Scientist: The target is the Streptococcus ribonuclease YobL, possibly just one domain of it: MSIEKTNQSDLKVSMTKIENEHSSFNPNQRLEVNRESELKGEESALHEKTPLNQHDKQELKTETGWSESIVDNIRWKEEAAVYKGLNVIEKDVNGRAYFQRIDIDYNITDEFGKTNKERMLEGKAPLMDGKPVELHHIGQKQDSPLAELTHDEHKGNYRLLHEVPPQTSQIDRSAFAKEKANYWKMRGEEI

The starting binder is a nanobody, numbered sequentially along its chain rather than by an antibody scheme: QVQLQESGGGLVQPGGSLRLSCAASGSDISDHAMGWYRQVPGKERELVATIITDGSTEFADSARGRFTISRGNAKNTVYLQMNNLKPEDTAVYYCWSKKLNTYEPPTWGQGTQVTVSS

Here is the predicted structure of the unmutated complex.
């Protein structure tokens, strides 16, 4: 799902409508900018990513129960809305916060007959919809919290989850590959 | 919207057991992930246990092997059985519910106090 966002008022209205239409919910579906708002010149690259102030962060913590570590690394209200729509729960693992999925089928097998649990015990990501679950850096820093996203959720929400231009140069990808393997193994041992 | 009411907390000695209940009303929890968090004053809430829609469970390291979580069949209720309790388990325990495949934030109960002291 690819998501375009708008200012907080427009996003709030759009998120409310989506939340109230549960039977058509699709987490991979891009959040839609209201066409009328766009045509009225409320198209707003400046408003697509609304920074969280301290009051917003406190409201978010109260509403979600998320830790300060998570909330302090969320940069925009629209980004927070993406995380609220995920089937995830926050868990601290060795001092680092993760949004862990609560909808993984650990018994689904890959093409070699290994279950998701068996994959994880070997340090591999579990599969969802036939693709490995991805770890997204909340805040795009090497040591920031991580969110477990399906491929489609990560791709479909790319613009709301990432700074443009990207901050990915701050992440050591070789070190992260080792961390991912260790993370999945530890997670598999908790099942 | 679902509403959650915890019960079963209390004072217990180290090594003792308690069973917490979380009665849900206003909505059927069959499409909800359910769980328990706990909180010590001045600290962040900590995940204790979850049970998802297919009955699979997950536990924090501190709870694994001592706690079990289950769903009541037709009673729309989730239980946390806590055995071999330790002083560090002292906290307010909150029931938690997340309806899957929605943008709704999780729902929290009001909490029940568990105190483990000699």
């Amino acid at each position: 799902m690819s998501i375009e966002k708008t200012n907080q008022s427009d996003l709030k209205v759009s998120m409310t409508k989506i939340e109230n239409e549960h039977s058509s919910f699709n987490p991979n579906q891009r959040l839609e900018v209201n066409r009328e708002s766009e045509l009225k010149g409320e198209e707003s690259a400046l408003h697509e990513k609304t920074p969280l102030n301290q009051h917003d962060k406190q409201e978010l913590k109260t509403e979600t129960g998320w830790s300060e570590s998570i909330v302090d690394n969320i940069r925009w209200k629209e980004e927070a809305a993406v995380y609220k729509g995920l089937n995830v729960i926050e868990k601290d693992v060795n001092g680092r916060a993760y949004f862990q999925r609560i909808d993984i089928d650990y018994n689904i097998t890959d093409e070699f007959g290994k279950t998701n649990k068996e994959r994880m015990l070997e340090g591999k990501a579990p599969l969802m919809d036939g693709k490995p679950v991805e770890l997204h850096h909340i805040g795009q820093k090497q040591d920031s919290p991580l969110a477990e996203l399906t491929h489609d959720e990560h791709k479909g929400n790319y613009r709301l989850l990432h700074e443009v231009p990207p901050q990915t140069s701050q992440i050591d990808r070789s070190a992260f590959a080792k961390e991912k393997a260790n993370y999945w193994k530890m997670r598999g041992e908790e099942i | 919207q679902v509403q959650l009411q915890e019960s079963g907390g209390g004072l217990v000695q180290p090594g003792g057991s308690l069973r917490l209940s979380c009665a849900a009303s206003g909505s059927d929890i069959s499409d909800h992930a359910m769980g328990w968090y706990r909180q010590v004053p001045g600290k962040e809430r900590e995940l204790v246990a979850t049970i998802i829609t297919d009955g699979s469970t997950e536990f924090a390291d501190s709870a694994r092997g001592r706690f079990t979580i289950s769903r009541g069949n037709a009673k729309n209720t989730v239980y946390l059985q806590m055995n071999n309790l330790k002083p560090e388990d002292t906290a307010v325990y909150y029931c938690w519910s997340k309806k899957l495949n929605t943008y709704e934030p999780p729902t929290w109960g009001q909490g029940t106090q568990v105190t483990v002291s000699s």

What is the site like?

Colleague: It includes a target strand bearing Ile89, Glu90 and Lys91, loop residues Phe25, Asn87, Ile102 and Tyr106, and helical residues Glu63, Thr64 and Lys84. The nanobody meets it with both framework and CDR loops. All structures and outcomes here come from computational prediction, not from an assay.

Scientist: We begin with the binder's proline 105 to serine, in CDR3. How does it fare?

Colleague: It comes out far ahead in the prediction and becomes the incumbent, the design that later mutations build on and are compared with. Proline only packs against the target's Glu63. Serine keeps that contact and adds hydrogen bonds to Glu63 and Lys84. A hydroxyl can both donate and accept, which probably suits a spot between an acid and a base.

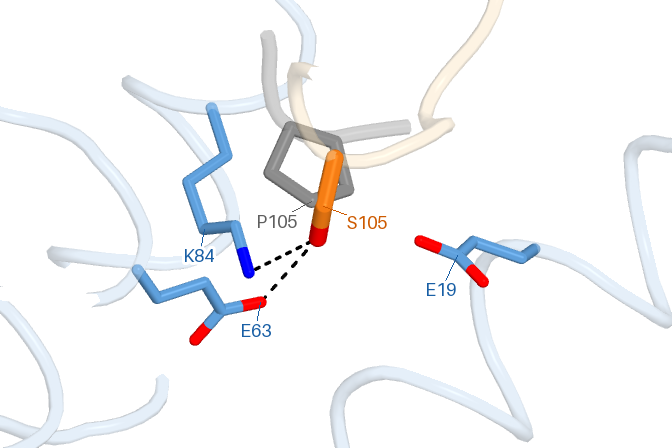
Proline 105 to serine near the target's Glu19, Glu63 and Lys84, with the old side chain gray, the new one orange and target residues blue. Only one of the repeated predictions is pictured each time, with dashes for its possible hydrogen bonds; some don't hold up in repeat predictions, and the text doesn't count them.

Scientist: What about asparagine 101 to valine, also in CDR3?

Colleague: Computed binding falls sharply. Asn101 rests on the target's Phe25 and hydrogen-bonds to its Asn87 through both backbone and side chain. Valine has no amide, so it likely forfeits a polar anchor, though the variant's placement is too uncertain to show its contacts.

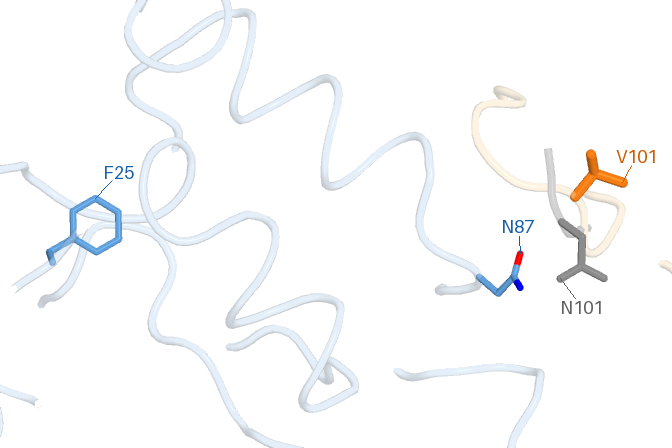
Asparagine 101 to valine, with the target's Phe25 and Asn87.

Scientist: And alanine 33 to serine, in CDR1?

Colleague: That is computed to be strongly unfavorable. Ala33 only grazes the target's Ile102, and the serine variant has no dependable bound arrangement. A hydroxyl may be unwelcome beside that hydrophobic residue, but so light a contact hardly explains so large a loss.

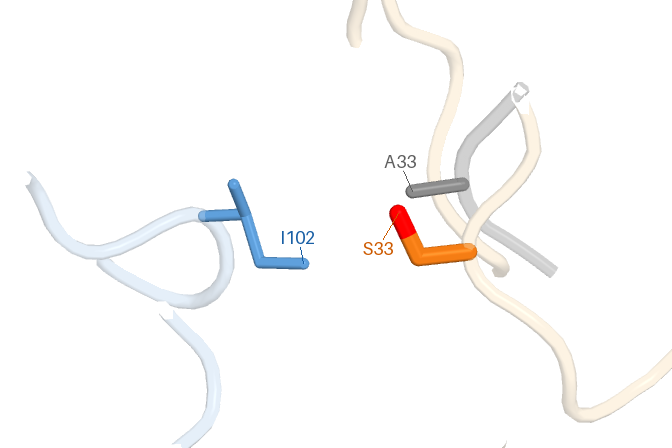
Alanine 33 to serine beside the target's Ile102.

Scientist: How does asparagine 101 to methionine do?

Colleague: It comes out far behind in the prediction, with no reliable placement. Methionine is flexible and could in principle lie against the target's Phe25, but like valine it cannot replace the amide's hydrogen bond to Asn87. Two differently shaped hydrophobic residues faring alike suggests that the polar group matters.

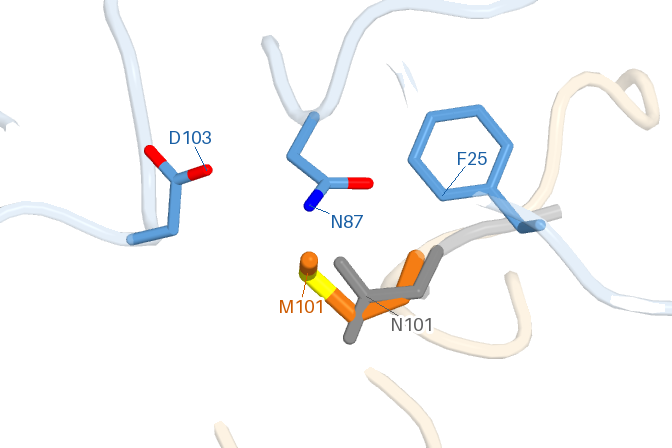
Asparagine 101 to methionine, laid onto the earlier design's pose, with the target's Phe25, Asn87 and Asp103.

Scientist: What does glutamate 104 to leucine do in CDR3?

Colleague: Computed binding is essentially unchanged, so the incumbent stays. Glu104 has no consistent contact with the target, and leucine just brushes its Ser23 and Lys84. The binder's Arg45 gains a hydrogen bond to the backbone of the target's Thr62, without evident benefit.

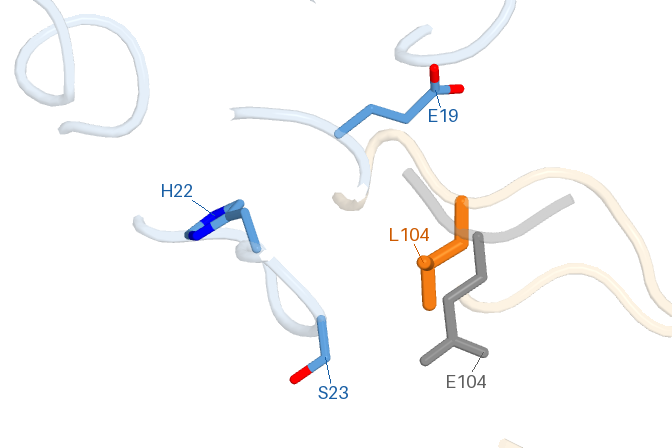
Glutamate 104 to leucine near the target's Glu19, His22 and Ser23.

Scientist: Take leucine 100 to glycine, in the same loop.

Colleague: The step is computed to be highly unfavorable. Leu100 packs against the target's Asn87 and Ile102, whereas the glycine variant cannot be placed with confidence. Removing the side chain presumably leaves a gap and may also loosen the loop next to the binder's Asn101.

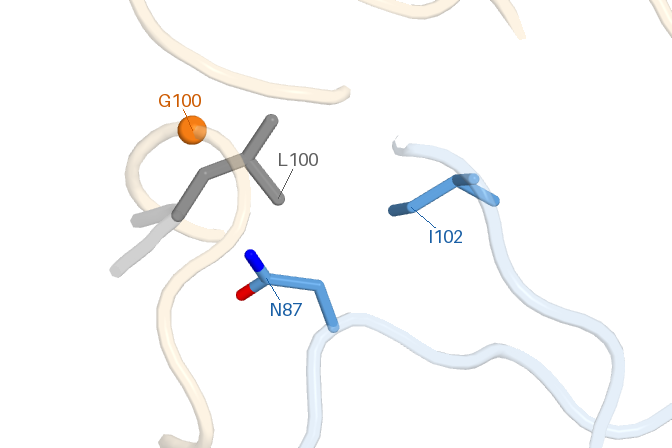
Leucine 100 to glycine, laid onto the earlier design's pose, with the target's Asn87 and Ile102.

Scientist: What happens with serine 105 to aspartate?

Colleague: Computed binding goes down steeply, and no trustworthy complex emerges. Serine hydrogen-bonds to the target's Glu63 and Lys84. Aspartate might pair with the lysine, but it would put a negative charge beside the glutamate and has no hydroxyl to donate to it. That repulsion plausibly dominates.

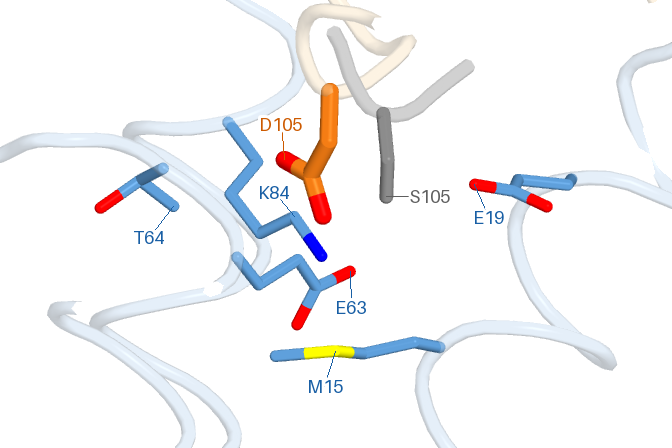
Serine 105 to aspartate, laid onto the earlier design's pose, with the target's Met15, Glu19, Glu63, Thr64 and Lys84.

Scientist: And isoleucine 52 to lysine, in CDR2?

Colleague: It comes out ahead in the prediction and is the new incumbent. Both residues pack on the target's Ile102, which lysine can do with its hydrocarbon stem. The binder also shifts. Its Ala33 now packs on Ile102, and its framework Tyr37 gains packing on the target's Ile89 and a hydrogen bond to the Glu90 backbone.

The binder's Arg64 moves away from the target's like-charged Lys91, while its Trp108 loses a hydrogen bond to the Glu63 backbone. Lysine forms no salt bridge, so the gain may come from the overall reseating.

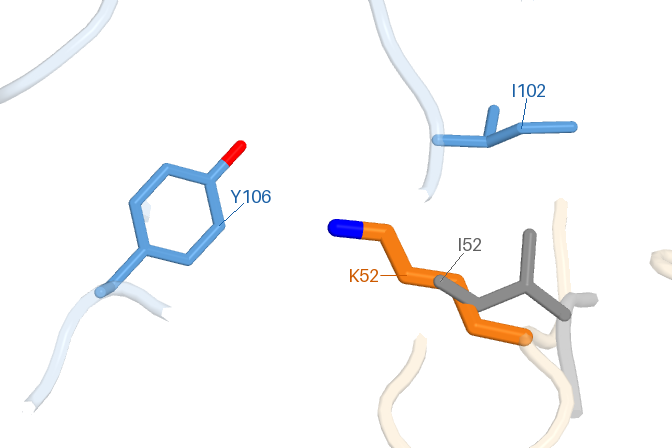
Isoleucine 52 to lysine, with the target's Ile102 and Tyr106.

Scientist: How does glutamate 104 to leucine fare on this incumbent?

Colleague: Here it is computed to be strongly unfavorable. Glutamate lightly touches the target's His22 and Lys84, and leucine just Lys84. The binder shifts, and its Ala33 loses packing on Ile102, its Tyr37 the bond to the Glu90 backbone, and its Leu47 packing on Lys91. The faint local contacts don't explain that, but a mutation that is neutral on one background can evidently be costly on another.

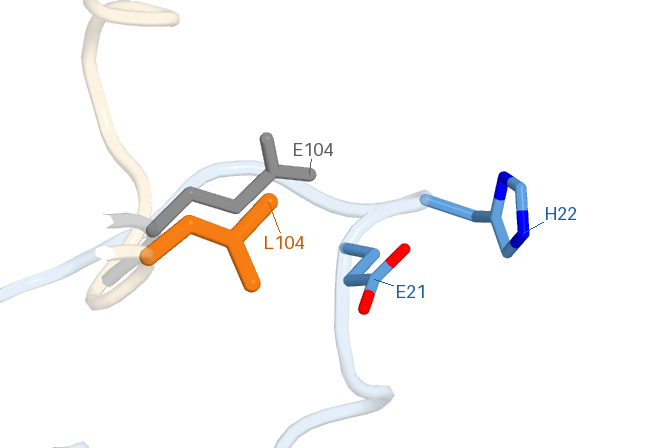
Glutamate 104 to leucine near the target's Glu21 and His22.

Scientist: What about tyrosine 103 to proline, in CDR3?

Colleague: Computed binding goes down. Tyrosine lies against the target's Phe25, Arg30 and Gly85 and hydrogen-bonds to the Asn26 backbone. Proline only skims Lys84 and Gly85, and the binder moves, bringing its Arg64 near the target's Lys91 again. Proline probably lacks the reach and broad face needed to cover this loop.

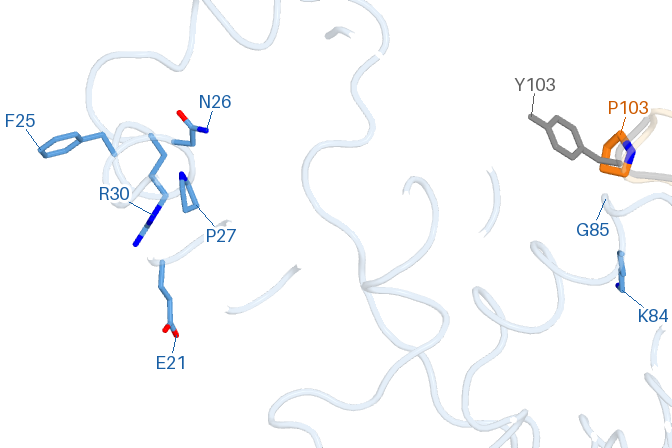
Tyrosine 103 to proline, with the target's Glu21, Phe25, Asn26, Pro27, Arg30, Lys84 and Gly85.

Scientist: And asparagine 101 to methionine, now with Lys52 in the binder?

Colleague: Again it comes out far behind in the prediction. The incumbent's asparagine still packs on the target's Phe25 and bonds to Asn87, and the variant again has no convincing bound position. The apparent need for the amide survives the reseating.

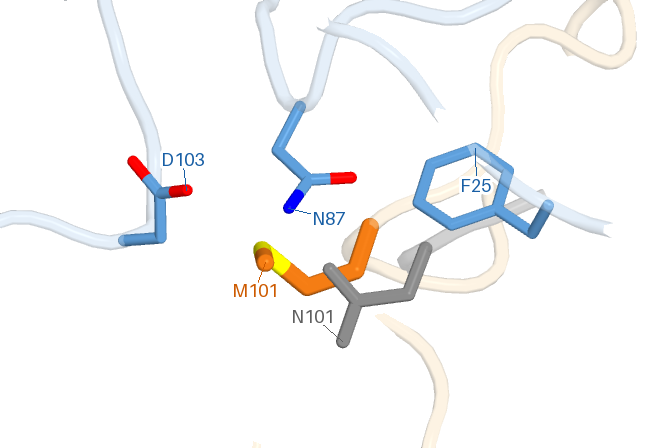
Asparagine 101 to methionine, laid onto the earlier design's pose, with the target's Phe25, Asn87 and Asp103.

Scientist: What comes of proline 106 to lysine, in CDR3?

Colleague: Computed binding drops a long way. Proline sits against the target's Thr64, while lysine packs on Ile89 instead. The binder shifts, and its Ser105 stops packing on the target's Glu63. Proline's rigid ring may be what holds this stretch against the helix.

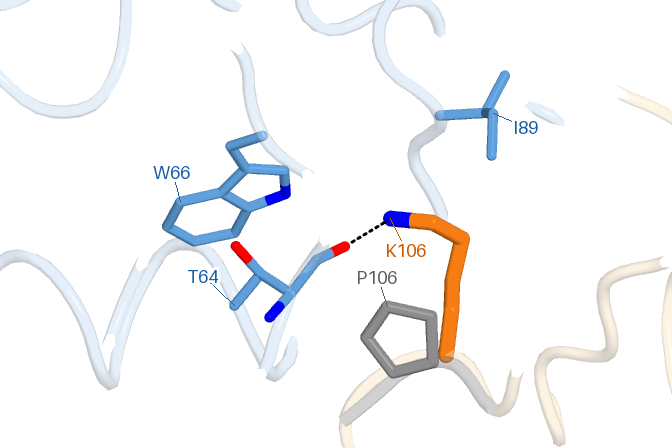
Proline 106 to lysine, with the target's Thr64, Trp66 and Ile89.

Scientist: How about threonine 50 to tyrosine, in CDR2?

Colleague: That is computed to be favorable, and it becomes the incumbent. Threonine scarcely reaches the target's Ile89, whereas tyrosine packs on both Ile89 and Ile102. The ring likely helps by spanning the two hydrophobic side chains. Elsewhere, the binder's Ser105 gains packing on the target's Thr64, and its Ala33 gives up packing on Ile102.

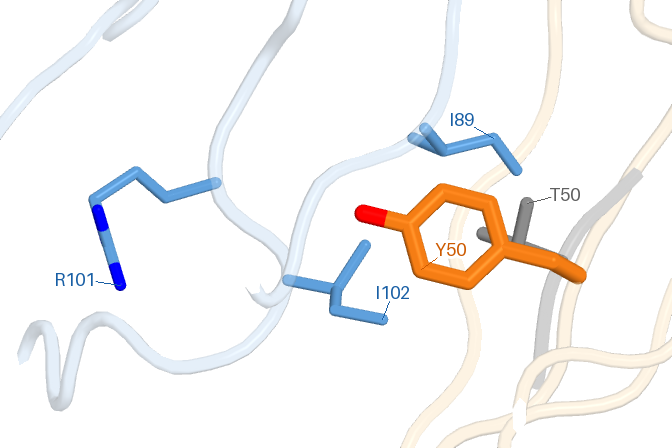
Threonine 50 to tyrosine, with the target's Ile89, Arg101 and Ile102.

Scientist: What does serine 105 to aspartate do on this background?

Colleague: It once more comes out far behind in the prediction, without a credible placement. Serine now packs on the target's Glu63 and Thr64 and hydrogen-bonds only to Glu63. A carboxylate facing that glutamate remains the likely trouble.

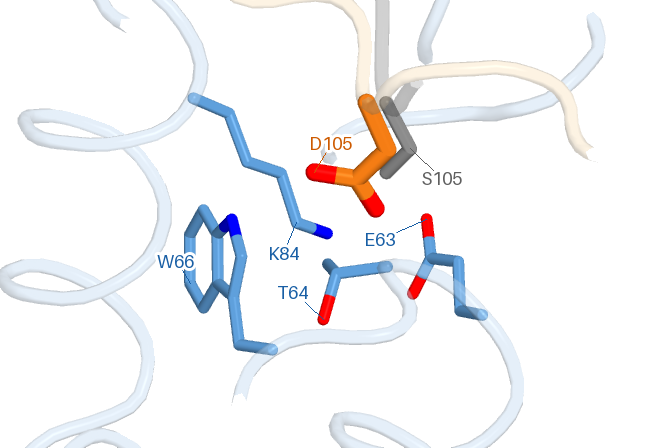
Serine 105 to aspartate, laid onto the earlier design's pose, with the target's Glu63, Thr64, Trp66 and Lys84.

Scientist: And phenylalanine 59 to isoleucine, in CDR2?

Colleague: It comes out about level in the prediction, so the incumbent stays. Phenylalanine makes only glancing contact with the target's Lys91, and isoleucine makes no lasting contact. The position seems peripheral.

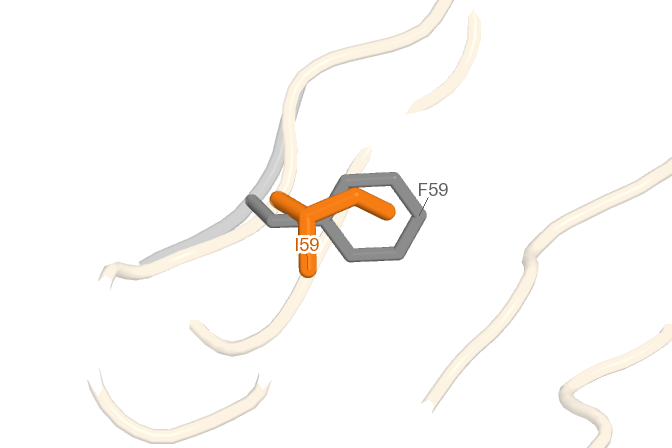
Phenylalanine 59 to isoleucine, with no target residue close enough to be drawn.

Scientist: Which design is best overall?

Colleague: The one combining proline 105 to serine, isoleucine 52 to lysine and threonine 50 to tyrosine. It comes out far ahead of the start in the prediction, with a confidently modelled interface.

Its sequence is: QVQLQESGGGLVQPGGSLRLSCAASGSDISDHAMGWYRQVPGKERELVAYIKTDGSTEFADSARGRFTISRGNAKNTVYLQMNNLKPEDTAVYYCWSKKLNTYESPTWGQGTQVTVSS

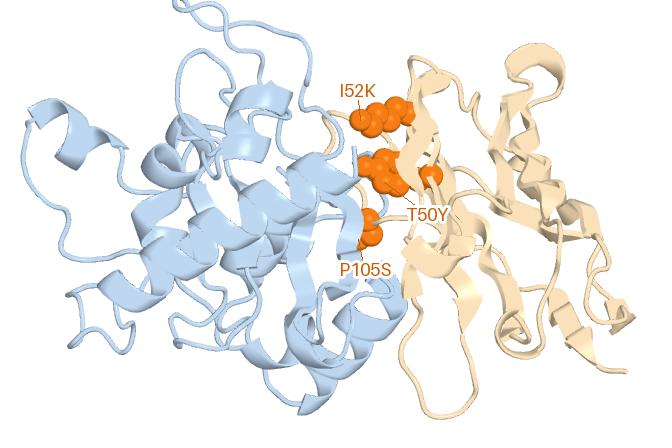
The final complex, with the target pale blue, the binder pale orange and the side chains that differ from the start as orange spheres.

Scientist: So what does this target want from a binder?

Colleague: The predictions favor hydrophobic cover for its Ile89 and Ile102, supplied by the binder's Tyr50 and Leu100 alongside Tyr37, Leu47 and Trp96. Lysine is preferred to isoleucine at binder position 52, perhaps through overall seating.

In CDR3, they favor an amide at 101 for the target's Asn87, an aromatic ring at 103 over Phe25, a small neutral hydroxyl at 105 for Glu63, and proline at 106 against Thr64.

They disfavor aspartate at binder position 105, hydrophobic replacements at 101, glycine at 100, proline at 103, lysine at 106 and serine at 33. Even a marginal contact deserves caution: position 59 tolerates isoleucine, but leucine at 104 carries a heavy predicted cost once Lys52 is present.